# Redesigning a nanobody against a Methanospirillum PilT protein-like protein

The target was a PilT protein-like protein from Methanospirillum: MYLLDTNILLELLLQREHASVVIQILQAPDINCSISDFSFHSIGLFLFNKNKKDLYLRFAKDMFKPGGLRILSLLPEYLPELARASDSYGLDFDDAYQYALAKSQNLTLLSYDNDFNKTPEKRVTPEDILDSS

The starting nanobody, numbered sequentially along its chain, was: QVKLEESGGGLVQAGGSLRLSCAASGSTSSIISMGWFRQAPGKEREFVADIGLKRGSPYYADSVKGRFTIYRDNYKNTVYLQMNSLKPEDTAVYYCNARVKNSPGPYWGQGTQVTVSS

Every structure and every effect on binding described here came from a computer prediction, and none was measured.

1. With G52R/R99S, predicted binding went up, and this design became the current lead. In the binder's CDR2 loop, Gly52 had made no lasting contact, whereas Arg52 formed a salt bridge with target Asp128, despite the like charge of target Arg123 nearby. In CDR3, Ser99 still lay against target Lys122 but gave up arginine's contact with Val124 and its hydrogen bonds to Thr108 and the Glu121 backbone. The new charge pair may have outweighed those losses, although either change could have helped.

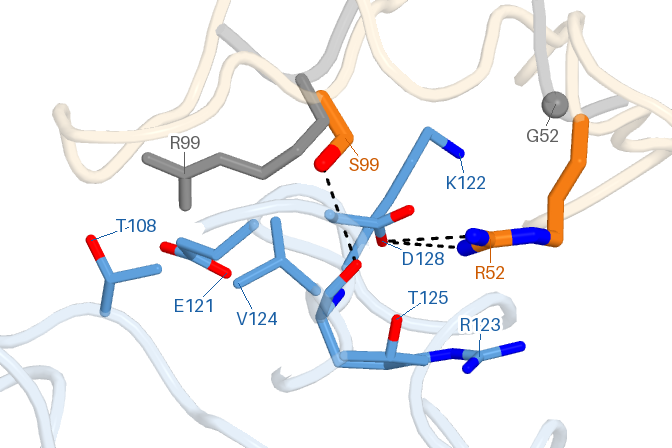
G52R and R99S are shown near target Thr108, Lys122, Arg123 and Asp128, with old side chains in gray, new ones in orange and target residues in blue. These views use one predicted model apiece and draw its polar contacts as dashes; the text counts only contacts that most of the models share.

2. The binder next received I32V/S99I/K101V, and the predicted outcome was an improvement, so all three changes were carried forward. In CDR3, Ile99 reached target Glu121 as well as Lys122. Binder Val101 replaced lysine's hydrogen bond to the target Asp131 backbone with one from its own backbone to Tyr2, and nestled against Ile129 and Ser132. In CDR1, Val32 kept target Asp128 but lost Val124. Compact, branched side chains plausibly suited this surface, where even charged residues offer hydrocarbon stems to lean on.

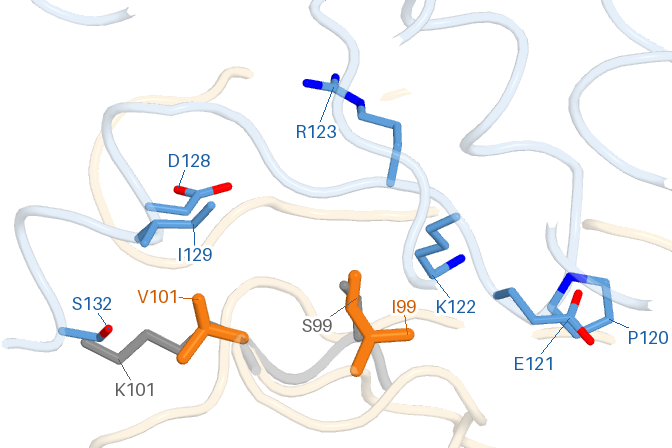
S99I and K101V are shown with target Glu121, Lys122, Ile129 and Ser132.

3. The K54R/R55K design brought no real gain or loss in predicted binding, and the current lead stayed. In CDR2, Lys54 had only grazed target Asp131, and Arg54 made a salt bridge with it. Next door, binder Arg55 had paired with that same aspartate and touched target Glu127, while Lys55 held on to neither. The salt bridge effectively moved along the loop, which may explain the even result.

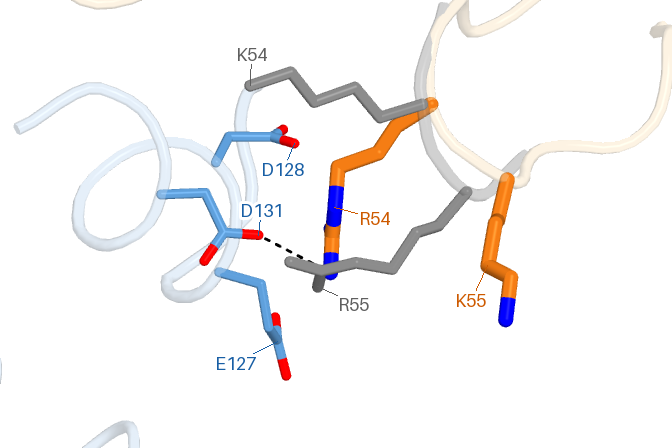
K54R and R55K are shown beside target Glu127, Asp128 and Asp131.

4. With N97H/N102D, computed binding fell sharply. Both CDR3 asparagines had made hydrogen bonds to the target, Asn97 with Lys122 and the Pro120 backbone, and Asn102 with Tyr2. The design could not be placed reliably, so its new contacts were unknown. A small, neutral amide both donates and accepts hydrogen bonds, and either histidine's bulk or aspartate's charge might have upset that arrangement.

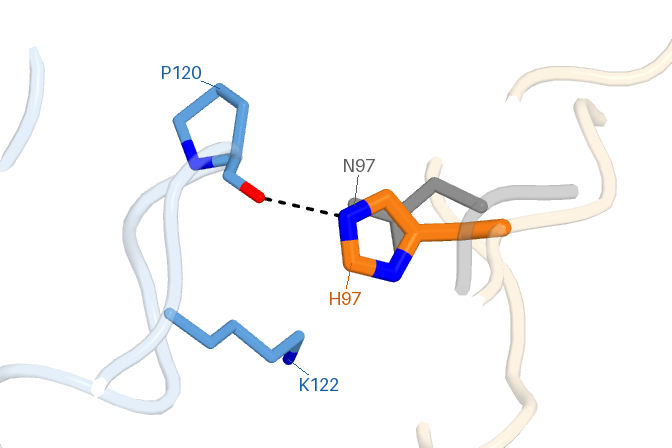
N97H is shown next to target Pro120 and Lys122.

5. The changes R55D/G105A were made, and modelled binding improved, giving a new current lead. In CDR2, Asp55 abandoned arginine's contacts with target Glu127 and Asp131, while CDR3 position 105 had no consistent partner as either glycine or alanine. Elsewhere, binder Ser33 came to rest on target Lys122, and binder Arg52 stopped pressing against target Arg123. These contacts did not readily explain the gain, which might have reflected an effect on loop shape.

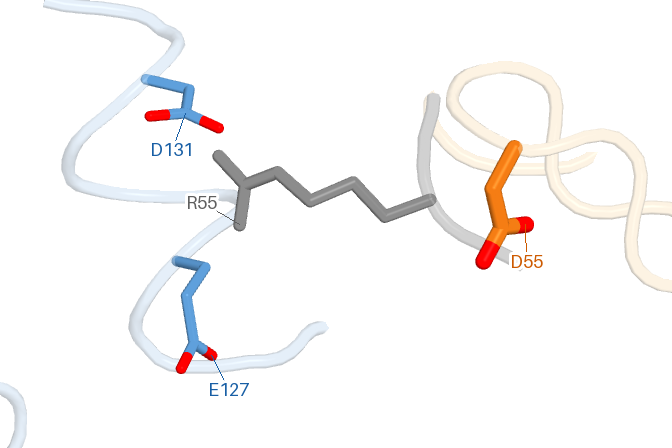
R55D is shown with target Glu127 and Asp131.

6. The S103Q/P104E design was dropped, as it was predicted to bind less well. In CDR3, Gln103 brushed target Thr108 just as serine had, and Glu104 lay against target Asn106 and Leu107 just as proline had. The contacts therefore offered no explanation. Proline restricts the backbone, so one possibility was that its removal loosened the loop.

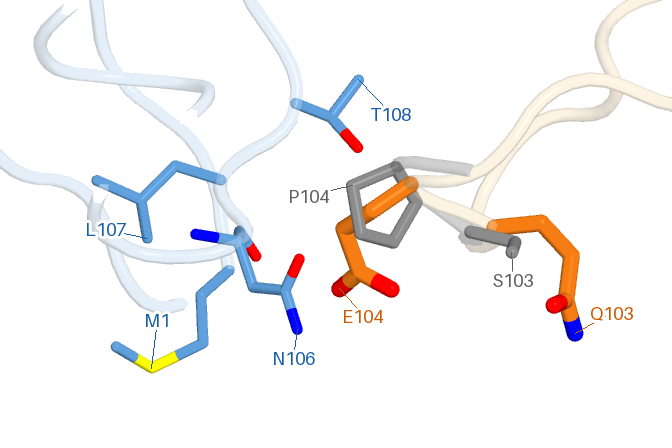
S103Q and P104E are shown near target Asn106, Leu107 and Thr108.

7. With Y59G/V101L, predicted binding went down steeply. In CDR2, Tyr59 had spread across target Asn114, Asn117 and Lys118 and hydrogen-bonded to Asp115, and glycine retained none of this. In CDR3, Leu101 picked up target Val124 but lost Ser132 and the backbone bond to Tyr2. Binder Asn97 also lost its hydrogen bond to target Lys122. Removing a broad ring with a polar tip seemed the likelier cause, though leucine may have contributed.

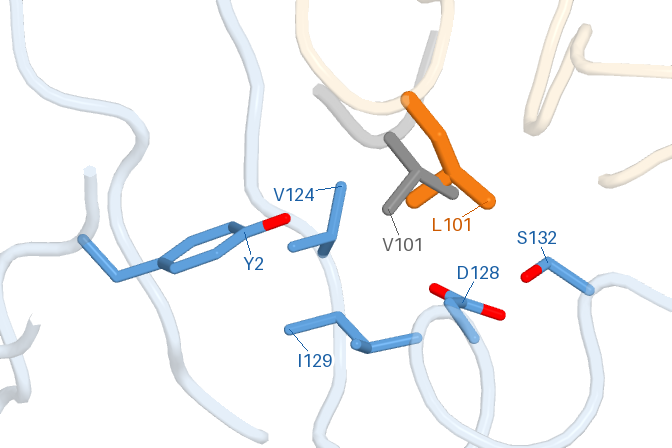
V101L is shown among target Tyr2, Val124, Asp128, Ile129 and Ser132.

8. The binder was given G35D/N102F, and the computed outcome was a large decline. In the current lead, Gly35 of CDR1 lightly touched target Lys122, and Asn102 of CDR3 hydrogen-bonded to target Tyr2. No dependable complex emerged for the new design. An aspartate near a lysine can look attractive, but there may have been no room for it, and phenylalanine's side chain could not supply asparagine's hydrogen bonding.

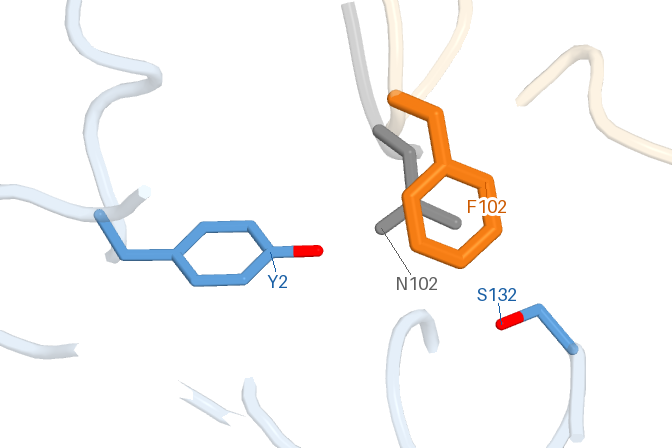
N102F is overlaid on the earlier design's pose, beside target Tyr2 and Ser132.

9. The R52L/Y59D/P104F design was discarded, with far weaker predicted binding and no trustworthy placement on the target. In CDR2, leucine could not reproduce the salt bridge from Arg52 to target Asp128, and aspartate put a negative charge where Tyr59 had bonded to the target's negative Asp115. In CDR3, phenylalanine replaced the compact proline beside target Asn106 and Leu107. Any of these could have done the damage.

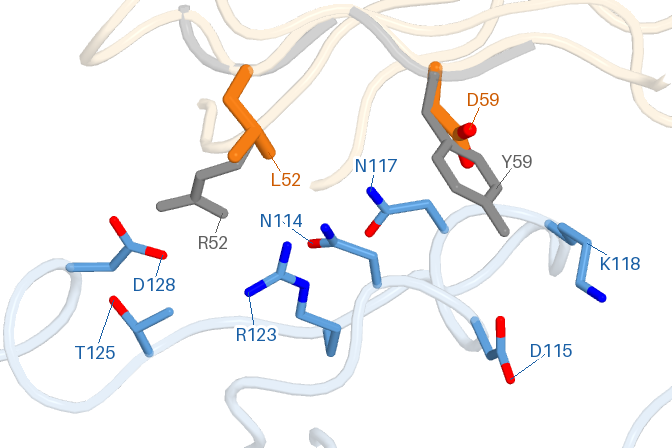
R52L and Y59D are laid onto the earlier design's pose, near target Asn114, Asp115, Arg123 and Asp128.

10. With G35S/D50S/N102G, expected binding dropped a long way, and the binder's position became uncertain. In CDR2, Asp50 had rested against target Asn117 and formed a salt bridge with Lys122, which neutral serine could not do. Binder Ser35 added a side chain near that same lysine, while Gly102 removed one where the binder had bonded to target Tyr2. Losing the lysine's charge partner was a plausible cause, but it was not tested alone.

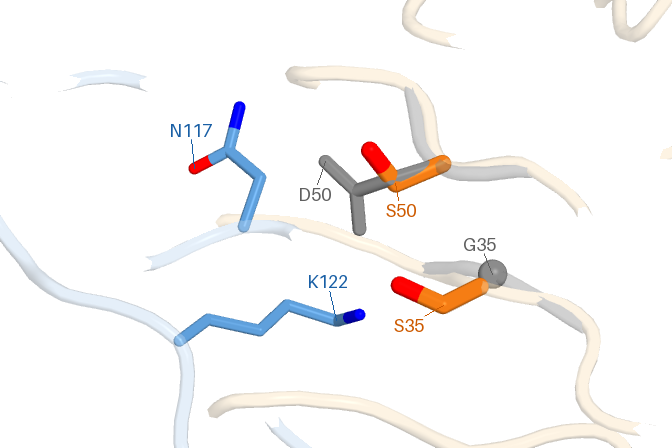
G35S and D50S are superimposed on the earlier design's pose, with target Asn117 and Lys122.

11. The changes S103L/P104F were introduced, and the result was a steep decline in predicted binding. In CDR3, Ser103 had only skimmed target Thr108, while Pro104 fitted against target Asn106 and Leu107. The new complex was too uncertain to interpret. Large hydrophobic side chains generally pay off when a pocket receives them, and this edge of the site may have offered none, or the loop may have needed its proline.

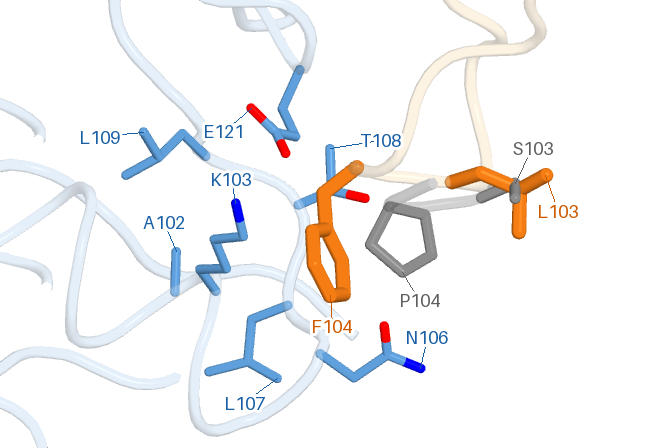
S103L and P104F are overlaid on the earlier design's pose, near target Asn106, Leu107 and Thr108.

12. The I99K/S103V design was set aside, being predicted to bind far worse. In CDR3, Lys99 kept isoleucine's contacts with target Glu121 and Lys122 and added a hydrogen bond to the Thr119 backbone, while Val103 grazed Lys122 instead of Thr108. The whole binder shifted, gaining framework contacts with target Arg84, Ser88 and Tyr89 but losing packing at its own Val32, Ser33 and Asp50. A positive charge beside target Lys122 may have encouraged that move.

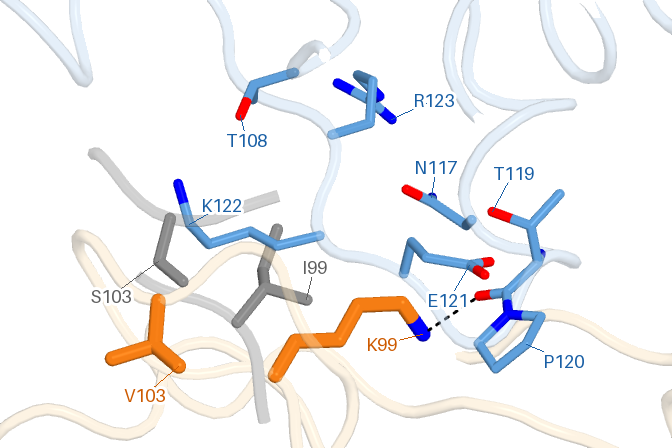
I99K and S103V are shown with target Thr108, Thr119, Glu121 and Lys122.

13. With K54R/V101P, modelled binding stayed about where it was, and the current lead was retained. In CDR2, Arg54 paired with target Asp128 as well as lysine's partner, Asp131. In CDR3, Pro101 kept the backbone bond to target Tyr2 and added one to Thr108, but exchanged Ile129 and Ser132 for Val124. Both changes preserved the general chemistry, positive at 54 and compact and nonpolar at 101, which probably made them tolerable together.

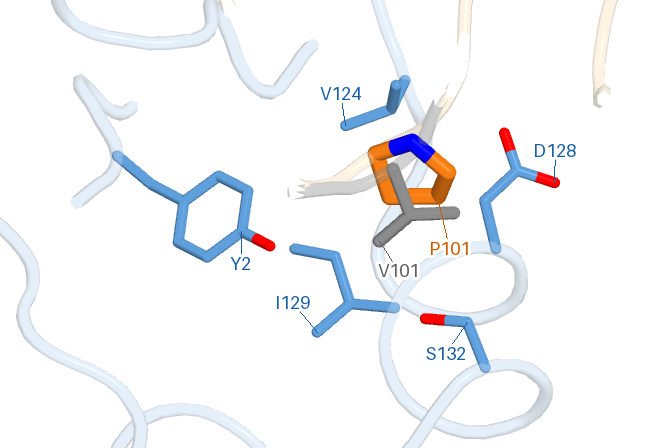
V101P is shown among target Tyr2, Val124, Asp128, Ile129 and Ser132.

14. The binder received V32K/P104Y, and the predicted outcome was a severe loss of binding. In CDR1, Val32 had sat against target Val124 and Asp128, and in CDR3, Pro104 had met target Asn106 and Leu107. No reliable arrangement was found for their replacements. Lysine might have paired with that aspartate, but it was perhaps too long and polar beside the target's valine. Tyrosine, meanwhile, added bulk and removed proline's constraint.

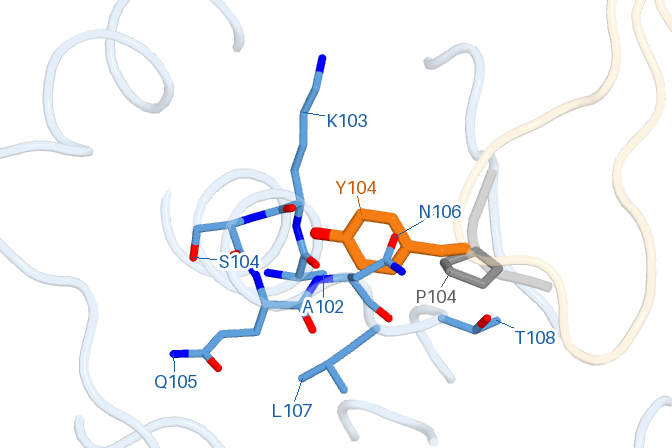
P104Y is laid onto the earlier design's pose, beside target Gln105, Asn106, Leu107 and Thr108.

15. The D50G/P106V design was dropped, with much poorer computed binding and no settled orientation. Glycine removed the CDR2 carboxylate that had paired with target Lys122, and valine replaced the CDR3 proline that had lain against target Pro120 and Glu121. As in design 10, losing binder Asp50 accompanied a large decline. That strengthened the case for its salt bridge, although altered loop shape could also have mattered here.

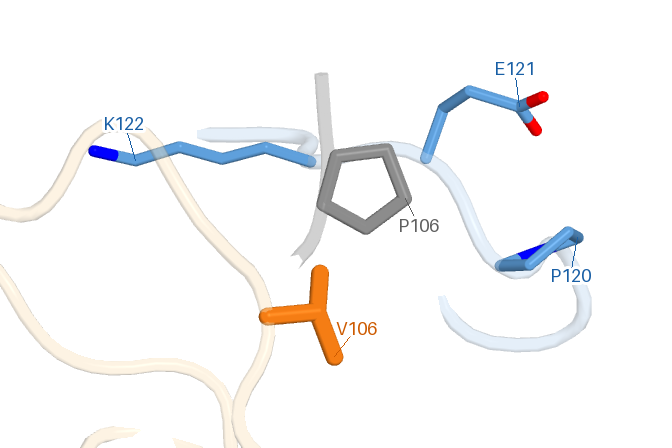
P106V is shown next to target Pro120, Glu121 and Lys122.

16. With Y59N/I99E, predicted binding went down greatly, and the complex could not be modelled with confidence. In CDR2, asparagine remained capable of hydrogen bonding but lacked the ring that had covered target Asn114, Asn117 and Lys118. In CDR3, glutamate put a charge where isoleucine had leaned on target Glu121 and Lys122. Repulsion from the first might have offset any attraction to the second.

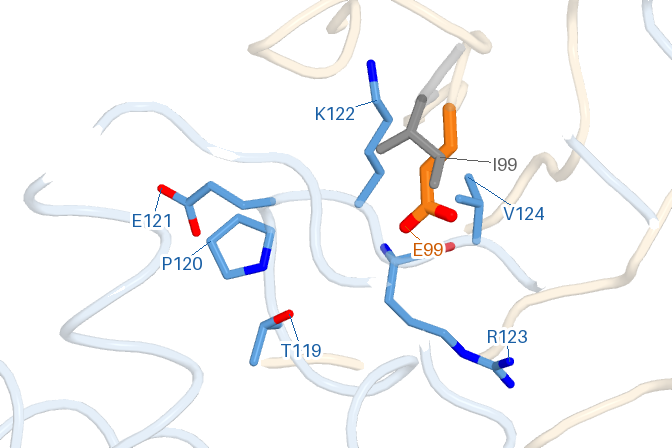
I99E is shown near target Pro120, Glu121, Lys122 and Val124.

17. The changes N97Y/S103D were made, and the outcome for expected binding was a large decline. At the base of CDR3, Asn97 had hydrogen-bonded to target Lys122 and the Pro120 backbone, whereas binder Ser103 had scarcely reached target Thr108. The new contacts could not be trusted. Together with design 4, this suggested that position 97 had little room for a ring, though each design carried a second change.

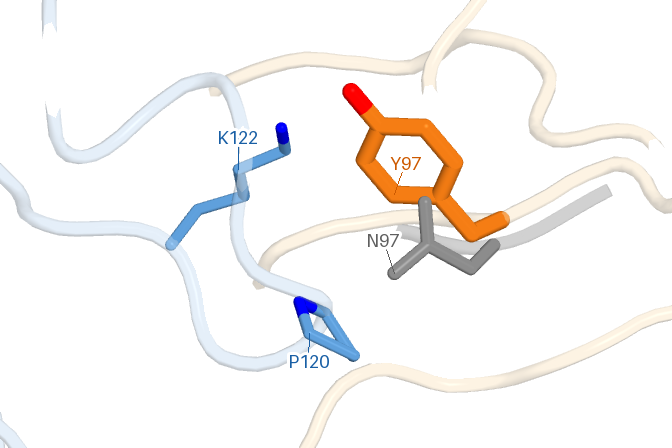
N97Y is shown beside target Pro120 and Lys122.

18. The I99F/S103M design was rejected, as it was predicted to bind far more weakly. In CDR3, Phe99 extended isoleucine's contacts to target Thr108 and Val124, while Met103, like serine, only brushed Thr108. Elsewhere, binder Ser33 and Asp50 lost their packing against target Lys122 and Asn117, respectively, and binder Tyr59 lost its hydrogen bond to target Asp115. The larger ring may have gained local contact at the expense of the wider fit.

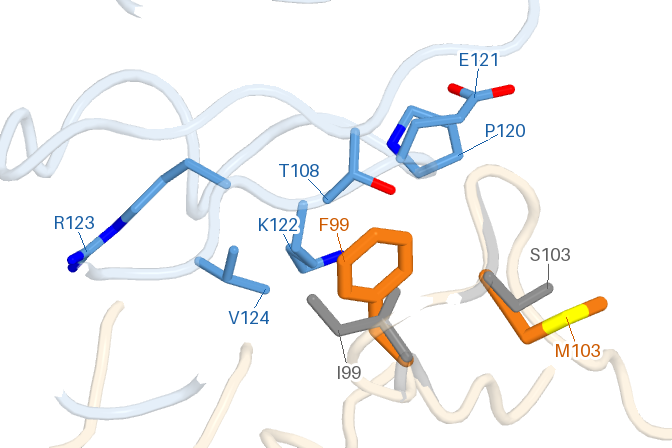
I99F and S103M are shown with target Thr108, Glu121, Lys122 and Val124.

The best design overall was design 5, which was predicted to bind far better than the start and had a confidently modelled interface. It carried I32V/G52R/R55D/R99I/K101V/G105A, giving this sequence: QVKLEESGGGLVQAGGSLRLSCAASGSTSSIVSMGWFRQAPGKEREFVADIRLKDGSPYYADSVKGRFTIYRDNYKNTVYLQMNSLKPEDTAVYYCNAIVVNSPAPYWGQGTQVTVSS

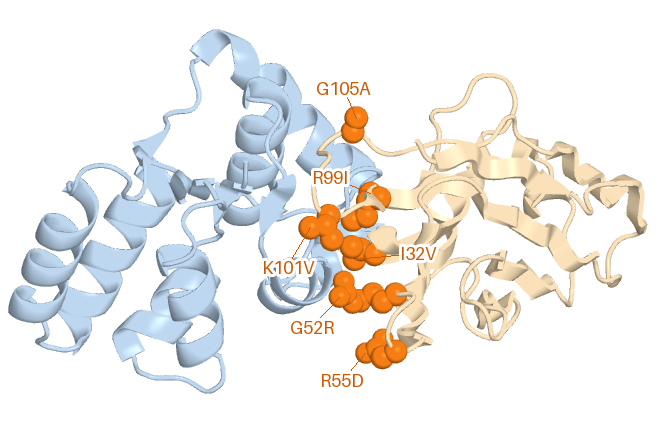
The whole final complex is shown with the target in pale blue, the binder in pale orange and the side chains that differ from the start as orange spheres.

The predictions favored a binder that closely surrounded target Lys122, with an acidic Asp50 for the salt bridge, a small amide at Asn97 for hydrogen bonding, and Ser33 and a medium-sized, nonpolar Ile99 for packing. Aromatic binder residues covered the neighboring stretch: Tyr59 met target Asn114, Asp115, Asn117 and Lys118, while the framework's Phe37, Phe47 and Trp108, which were never varied, lay along target Asn117 to Pro120. Positive side chains at binder positions 52 and 54 matched target Asp128 and Asp131, but position 55 did not need one. The preferred designs also had compact, nonpolar residues at 32 and 101, Asn102 facing target Tyr2, and prolines at 104 and 106.

Because changes always came in groups, each preference remained an inference. With that caution, the predictions argued against removing the binder's Asp50, Tyr59, Asn102 or CDR3 prolines, against enlarging positions 35, 97 or 103, and against a charge or an aromatic ring at 99. They favored preserving the fit across the whole site over adding contacts at any one position.